A nanobody against a pyridoxamine 5'-phosphate oxidase-like protein

A strand tyrosine, with an arginine and a lysine nearby, marked this site on a pyridoxamine 5'-phosphate oxidase-like protein from Actinomycetes. Beside it lay a helix rich in leucine and valine. All structures were modelled, and all binding effects were computed from them rather than measured.

Target sequence: MISLDTLALQRTVLLETRKRDGSWVATPVSIVADAGRAYFRSYDAAGKAKRLRNFPQVRVAPCTMRGRPTGPAVAGSARLLSDEEAAPVRRMLAAKHPVLHGRLVPALHRRKGWTTLHYELTLEPS

Starting nanobody: QVQLVESGGGLVQAGGSLRLSCAASGSIFFALFAGWYRQAPGKQRELVAAIDYEGGIFYADSVKGRFTLSRDNAKNTVYLQMNSLKPEDTAVYYCNVDADSEYWGQGTQVTVSS

This is the structural model for those sequences.
């Protein structure tokens, strides 16, 4: 069973979000952790963000850089963060992924008007 | 180790077109990021175009409107369509699927003659 400590070591995890029909969609997300809490992001127009508006339940699995699962998925939930809560998460993501989250995501926000949603990930107790 | 194979380079006259391909080895092509970089002689490697898993696409100002990046998940391949090529686009082009990785392939040479 994966823990928040184990998640904090990952650059990328597989996040499973639930469709209306009960099936799961696995998508990669960048993961960051601080003070025993874990966080991830999504563009607001992405499928995972739409699914999370409907169902906050998630599963999280560790994966390789190429997205191959390396352990079983663990159940959890995602809570949408306020703008104030999101600011430090944006900085942590940019520090962990300087090109992707430090340059590209902000550039897409400026050029395309895409906004980024940030979430706290909470895992179910083992 | 990530193994990526760049192809599609060549010699082309100014105003011409080339399509570069980046194919990932292994069972699943999965990336938060896939990017094309280029390095001209005597210059540093620069990011040219990038796409993330969520479909966000970035272009450097020098290529915006001329280059188009696309992804074919069924073929596990990322493409860079380069139109209206200029001599200043001459470079070795590399792809990378982790923007912060130090691993780079051999690249594919693009030469644009005036």
């Amino acid at each position: 069973m994966i823990s928040l400590d184990t998640l904090a070591l990952q650059r990328t995890v597989l996040l499973e979000t639930r469709k209306r029909d009960g099936s799961w969609v696995a998508t990669p997300v960048s993961i960051v952790a601080d003070a025993g809490r874990a966080y991830f992001r999504s563009y607001d127009a992405a499928g995972k963000a739409k699914r999370l508006r409907n169902f906050p339940q998630v599963r999280v699995a560790p994966c390789t850089m190429r997205g191959r699962p390396t352990g079983p998925a663990v159940a959890g939930s995602a809570r949408l963060l306020s703008d104030e809560e999101a600011a430090p998460v944006r900085r942590m993501l940019a520090a962990k992924h300087p090109v992707l989250h430090g340059r590209l995501v902000p550039a897409l926000h400026r050029r395309k008007g895409w906004t980024t949603l940030h979430y706290e990930l909470t895992l179910e107790p083992s | 180790q990530v193994q990526l194979v760049e192809s599609g380079g060549g010699l082309v006259q100014a105003g011409g077109s080339l399509r570069l391909s980046c194919a990932a080895s292994g069972s699943i092509f999965f990336a938060l990021f896939a990017g094309w970089y280029r390095q001209a002689p005597g210059k540093q490697r620069e990011l040219v175009a990038a796409i993330d898993y969520e479909g966000g696409i970035f272009y450097a100002d020098s290529v915006k409107g001329r280059f188009t990046l696309s992804r074919d998940n069924a073929k596990n391949t990322v493409y860079l369509q380069m139109n209206s090529l200029k001599p200043e686009d001459t470079a070795v082009y590399y792809c990378n699927v982790d923007a912060d990785s130090e691993y780079w392939g051999q690249g594919t040479q693009v030469t644009v003659s005036s």

Residues are numbered sequentially along each chain, not by an antibody scheme.

The first substitution was L32F, in CDR1, where the binder's leucine packed against target Thr12, Pro28, Val29, Ser30 and Leu100. The variant was predicted to keep about the same affinity and was not carried forward. The ring reached target Met65, Arg66 and Gly67 but left Val29, Ser30 and Leu100, which binder Tyr53 took over. The larger side chain apparently rearranged the packing without improving it.

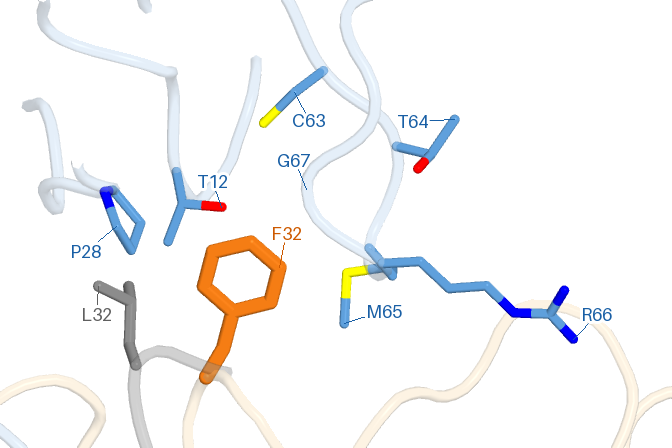
L32F near target Thr12, Pro28, Met65 and Arg66, with the old side chain gray, the new one orange and target residues blue. Dashes in these pictures mark polar contacts in a single prediction; the text follows the consensus of the predictions, so the two can differ.

E54Q changed a CDR2 glutamate that formed salt bridges with target Arg41 and Lys48, hydrogen-bonded to Ser42 and the Tyr43 backbone, and packed on Tyr43 and Ala46. It left the nanobody a far weaker predicted binder than the starting design, with no reliable placement on the target. Glutamine has nearly the same shape, so the missing negative charge was the likely cause.

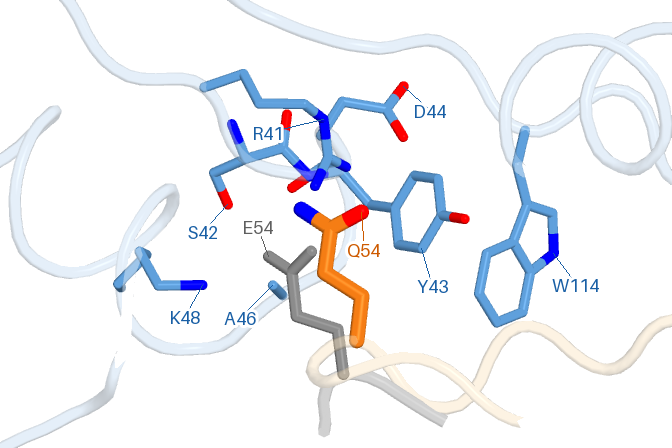
E54Q laid onto the earlier design's pose, near target Arg41, Tyr43 and Lys48.

A50P replaced a CDR2 alanine that only grazed target Leu104. Introduced into the starting design, it produced a predicted loss in binding and an uncertain pose. So light a contact explained little, but proline may have distorted the strand leading into the loop.

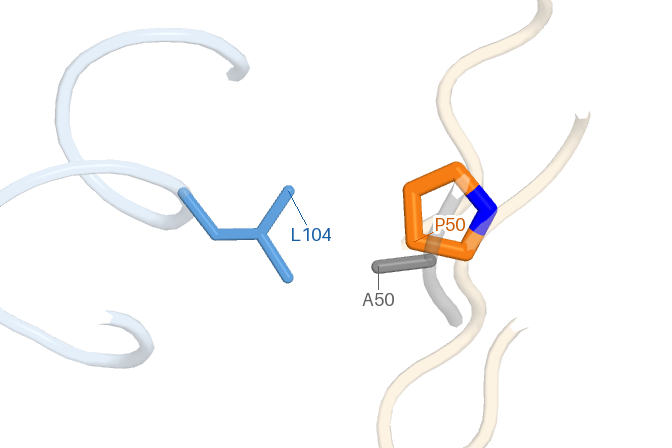
A50P beside target Leu104.

D100F, in CDR3, replaced an aspartate that paired with target Arg11 and lay against His97. Predicted affinity went down, and the variant did not dock convincingly. Phenylalanine cannot form a salt bridge, and its bulk evidently did not compensate.

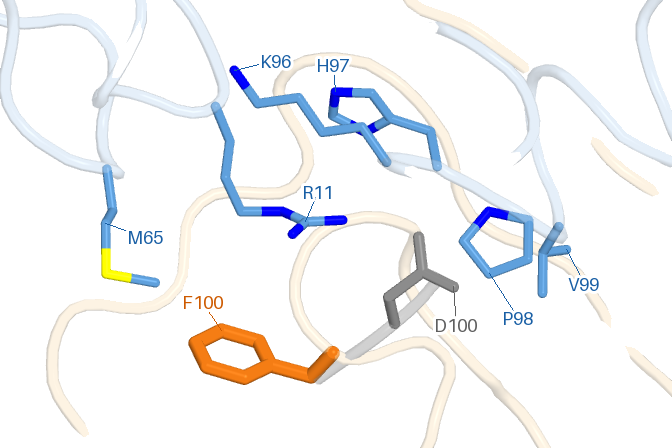
D100F near target Arg11, Met65 and His97.

F58M altered a CDR2 phenylalanine resting on Leu104, Ala107 and Arg111 of the target helix. In the model it seemed to enhance affinity, and it became the best design so far. Methionine retained only the Leu104 contact, while binder Phe29 gained one with target Arg66. A flexible hydrophobic chain may have fitted the helix more easily than a rigid ring.

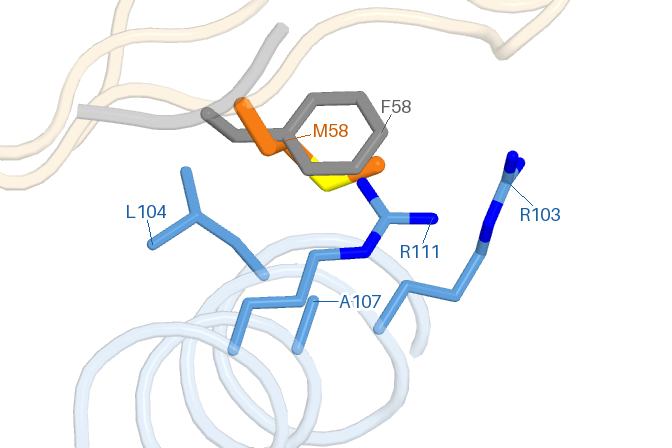
F58M near target Leu104, Ala107 and Arg111.

M58R then replaced that methionine, which packed on target Leu104. The variant was predicted to lose much of the affinity of the F58M design and had no dependable pose. It probably suffered from placing a positive charge on a hydrophobic patch flanked by target Arg103 and Arg111.

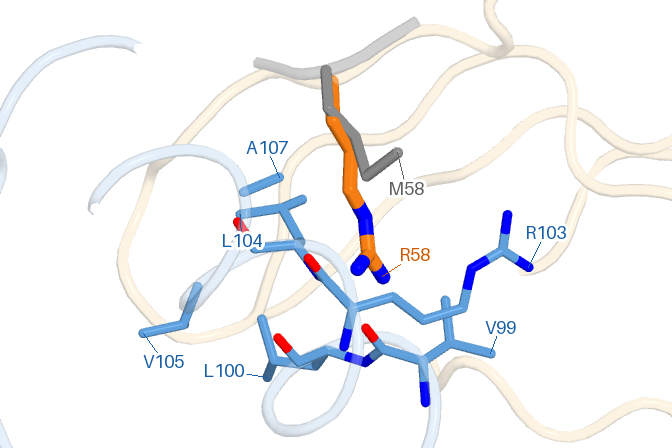
M58R laid onto the earlier design's pose, near target Arg103, Leu104 and Ala107.

M58P put proline at the same position facing target Leu104. It left the nanobody a much weaker predicted binder, again without a credible pose. Although nonpolar, proline has little reach and restricts the backbone, and either could have undone the packing.

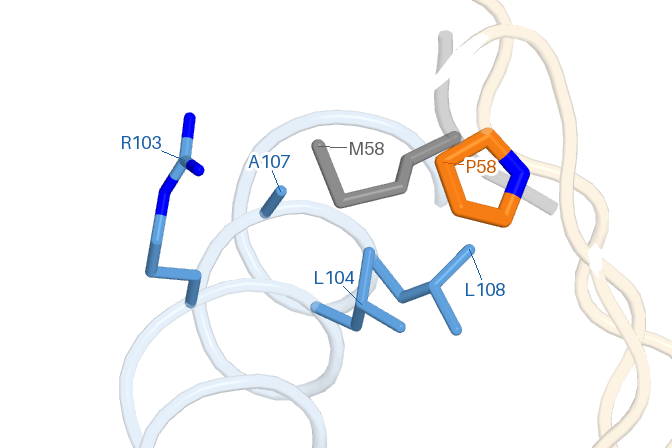
M58P near target Leu104, Ala107 and Leu108.

D52P removed a CDR2 aspartate that hydrogen-bonded to target Tyr43 and packed against both it and Leu104. In the best design so far, it produced a large predicted loss in binding, and the complex could not be modelled with confidence. Proline's side chain cannot make that hydrogen bond and may also have bent the loop.

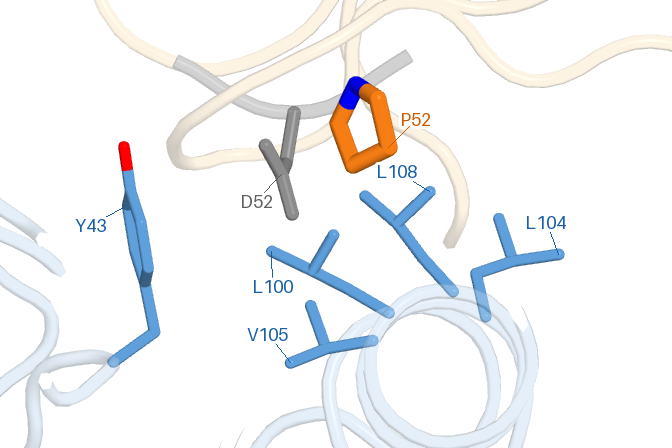
D52P near target Tyr43, Leu100 and Leu104.

E54V returned to the binder glutamate lying among target Arg41, Ser42, Tyr43 and Lys48. Predicted affinity fell sharply, and no trustworthy pose emerged. Short, uncharged valine offers neither salt bridges nor side-chain hydrogen bonds, which presumably left this polar corner without a partner.

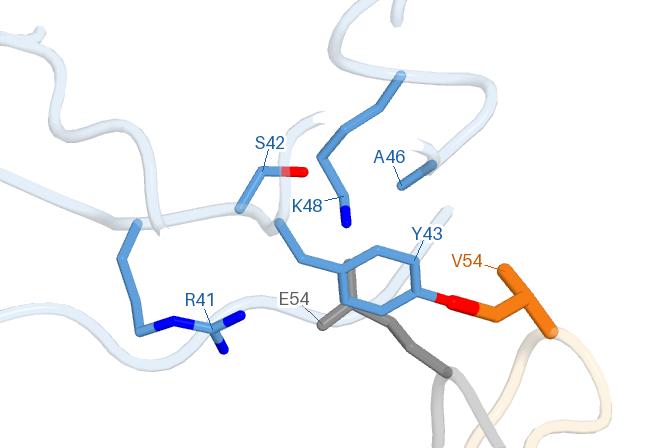
E54V near target Arg41, Tyr43 and Lys48.

F30Y added a hydroxyl to a CDR1 ring that packed on target Leu14, Pro28 and Gly67. It seemed to enhance the computed affinity greatly, and F58M+F30Y became the best design so far. Tyrosine touched the same residues, while binder Phe29 lost target Arg66 and binder Glu54 lost its bonds to target Arg41 and Ser42. These contacts did not explain the gain.

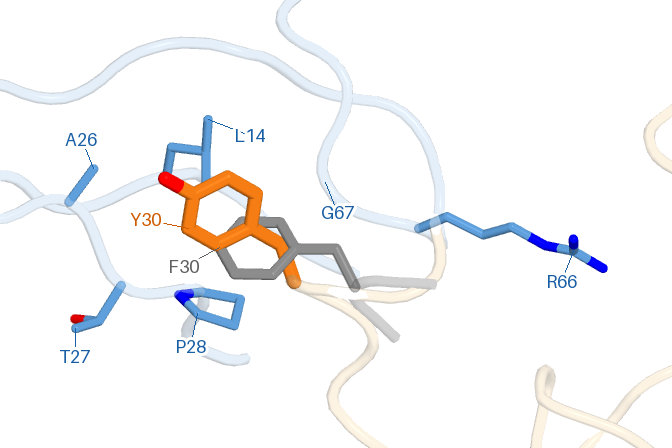
F30Y near target Leu14, Pro28 and Gly67.

E54M replaced the binder glutamate, which now packed on target Tyr43 and paired with Lys48. The variant was predicted to lose a great deal of affinity, and its placement was unreliable. Methionine has the length to reach the tyrosine, so, as with glutamine and valine, the absent charge was the simplest explanation.

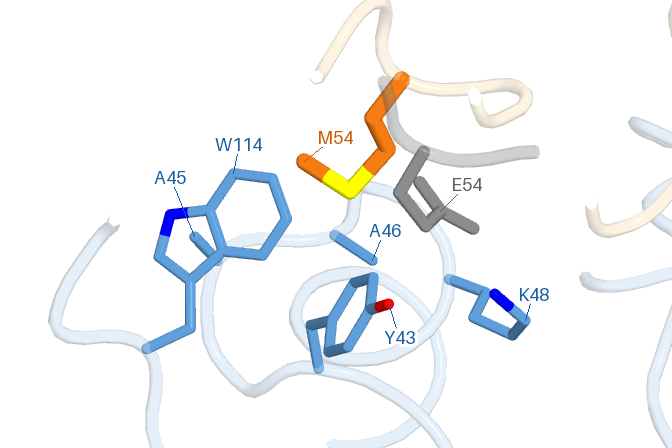
E54M near target Tyr43, Ala46 and Lys48.

D52N made an amide of the binder aspartate that bonded to target Tyr43 and touched Leu104. It left the nanobody a far weaker predicted binder, lacking a settled pose. Asparagine is similar in size and can still hydrogen-bond, which suggested that the carboxylate itself mattered, perhaps as a stronger acceptor for the tyrosine hydroxyl.

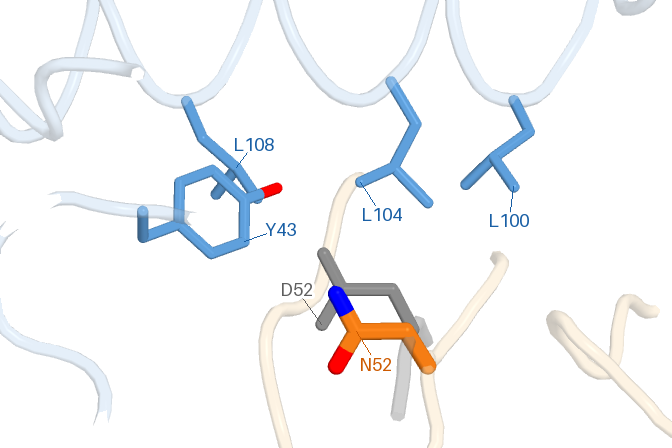
D52N laid onto the earlier design's pose, near target Tyr43 and Leu104.

F29M changed a CDR1 phenylalanine that by now had no lasting contact with the target. Introduced into the best design so far, it produced a predicted gain in binding and was carried forward. Methionine made no persistent contact either, so any benefit was presumably indirect, perhaps through the shape of the loop.

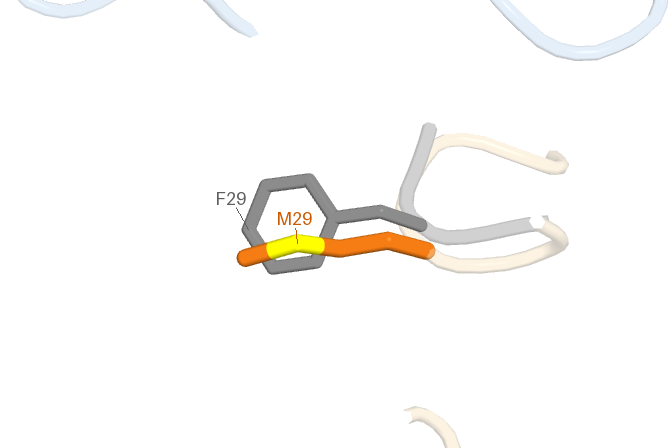
F29M, with no target residue close enough to be drawn.

Y53D replaced a CDR2 tyrosine lying on target Thr27 and Pro28. Predicted affinity went down relative to F58M+F30Y+F29M. Aspartate kept Pro28, lost Thr27 and formed a salt bridge with target Lys48, while binder Glu54 regained its bonds to target Arg41 and Ser42. The added polar contacts apparently counted for less than a broad ring against the strand.

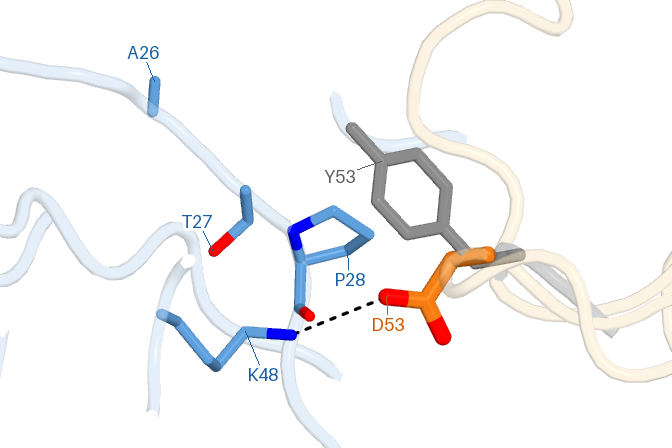
Y53D near target Thr27, Pro28 and Lys48.

D52G removed the binder side chain that met target Tyr43 and Leu104. It seemed to diminish the computed affinity severely and yielded no convincing pose. Glycine, like proline and asparagine, lacks the carboxylate, strengthening the inference that the loop depended on it.

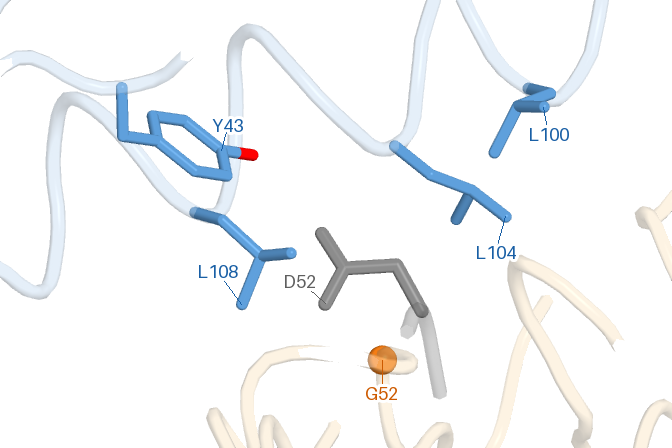
D52G near target Tyr43, Leu100 and Leu104.

Y30E replaced the binder tyrosine resting on target Pro28 and Gly67. The variant was predicted to lose much of its affinity. Glutamate only brushed target Pro28 and Arg66, and binder Leu32 lost target Thr12. This surface probably needed a flat ring, which phenylalanine and tyrosine both supplied.

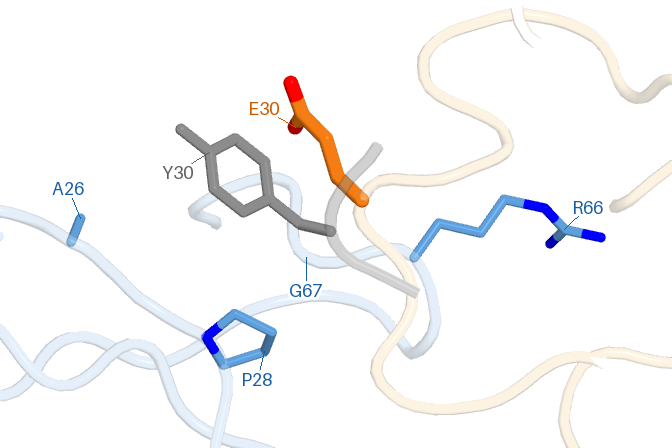
Y30E near target Pro28, Arg66 and Gly67.

The best design overall was F58M+F30Y+F29M, with a confidently modelled interface and far better predicted binding than the start.

Final nanobody: QVQLVESGGGLVQAGGSLRLSCAASGSIMYALFAGWYRQAPGKQRELVAAIDYEGGIMYADSVKGRFTLSRDNAKNTVYLQMNSLKPEDTAVYYCNVDADSEYWGQGTQVTVSS

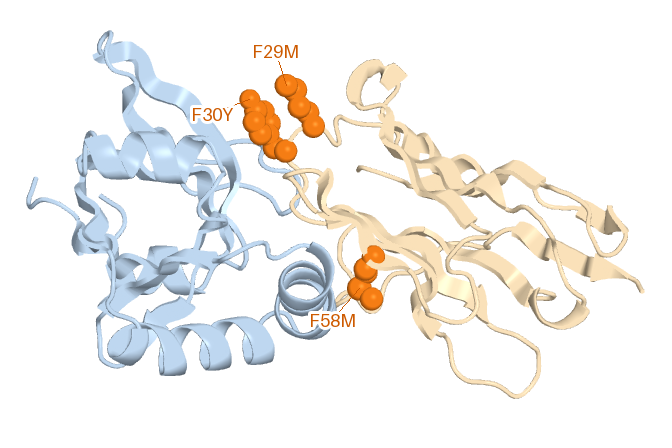
The final complex, with the target pale blue, the binder pale orange and the side chains that differ from the start as orange spheres.

For this target, the predictions favored acids at particular binder positions: Asp52 against target Tyr43, Glu54 against Lys48 and, on thinner evidence, Asp100 against Arg11. They favored aromatic rings around target Pro28, with binder Tyr30 preferred to phenylalanine and Tyr53 retained. Binder Leu32 and Phe33 supplied further hydrophobic packing, the former on the target strand and the latter on the helix at Val99, Leu100 and Leu104. Methionine was the best residue tried at binder position 58, facing target Leu104, and also at 29, away from the target. The predictions argued against neutralizing those acids, even to their amides, against charges at binder positions 30, 53 and 58, and against proline at 50, 52 and 58.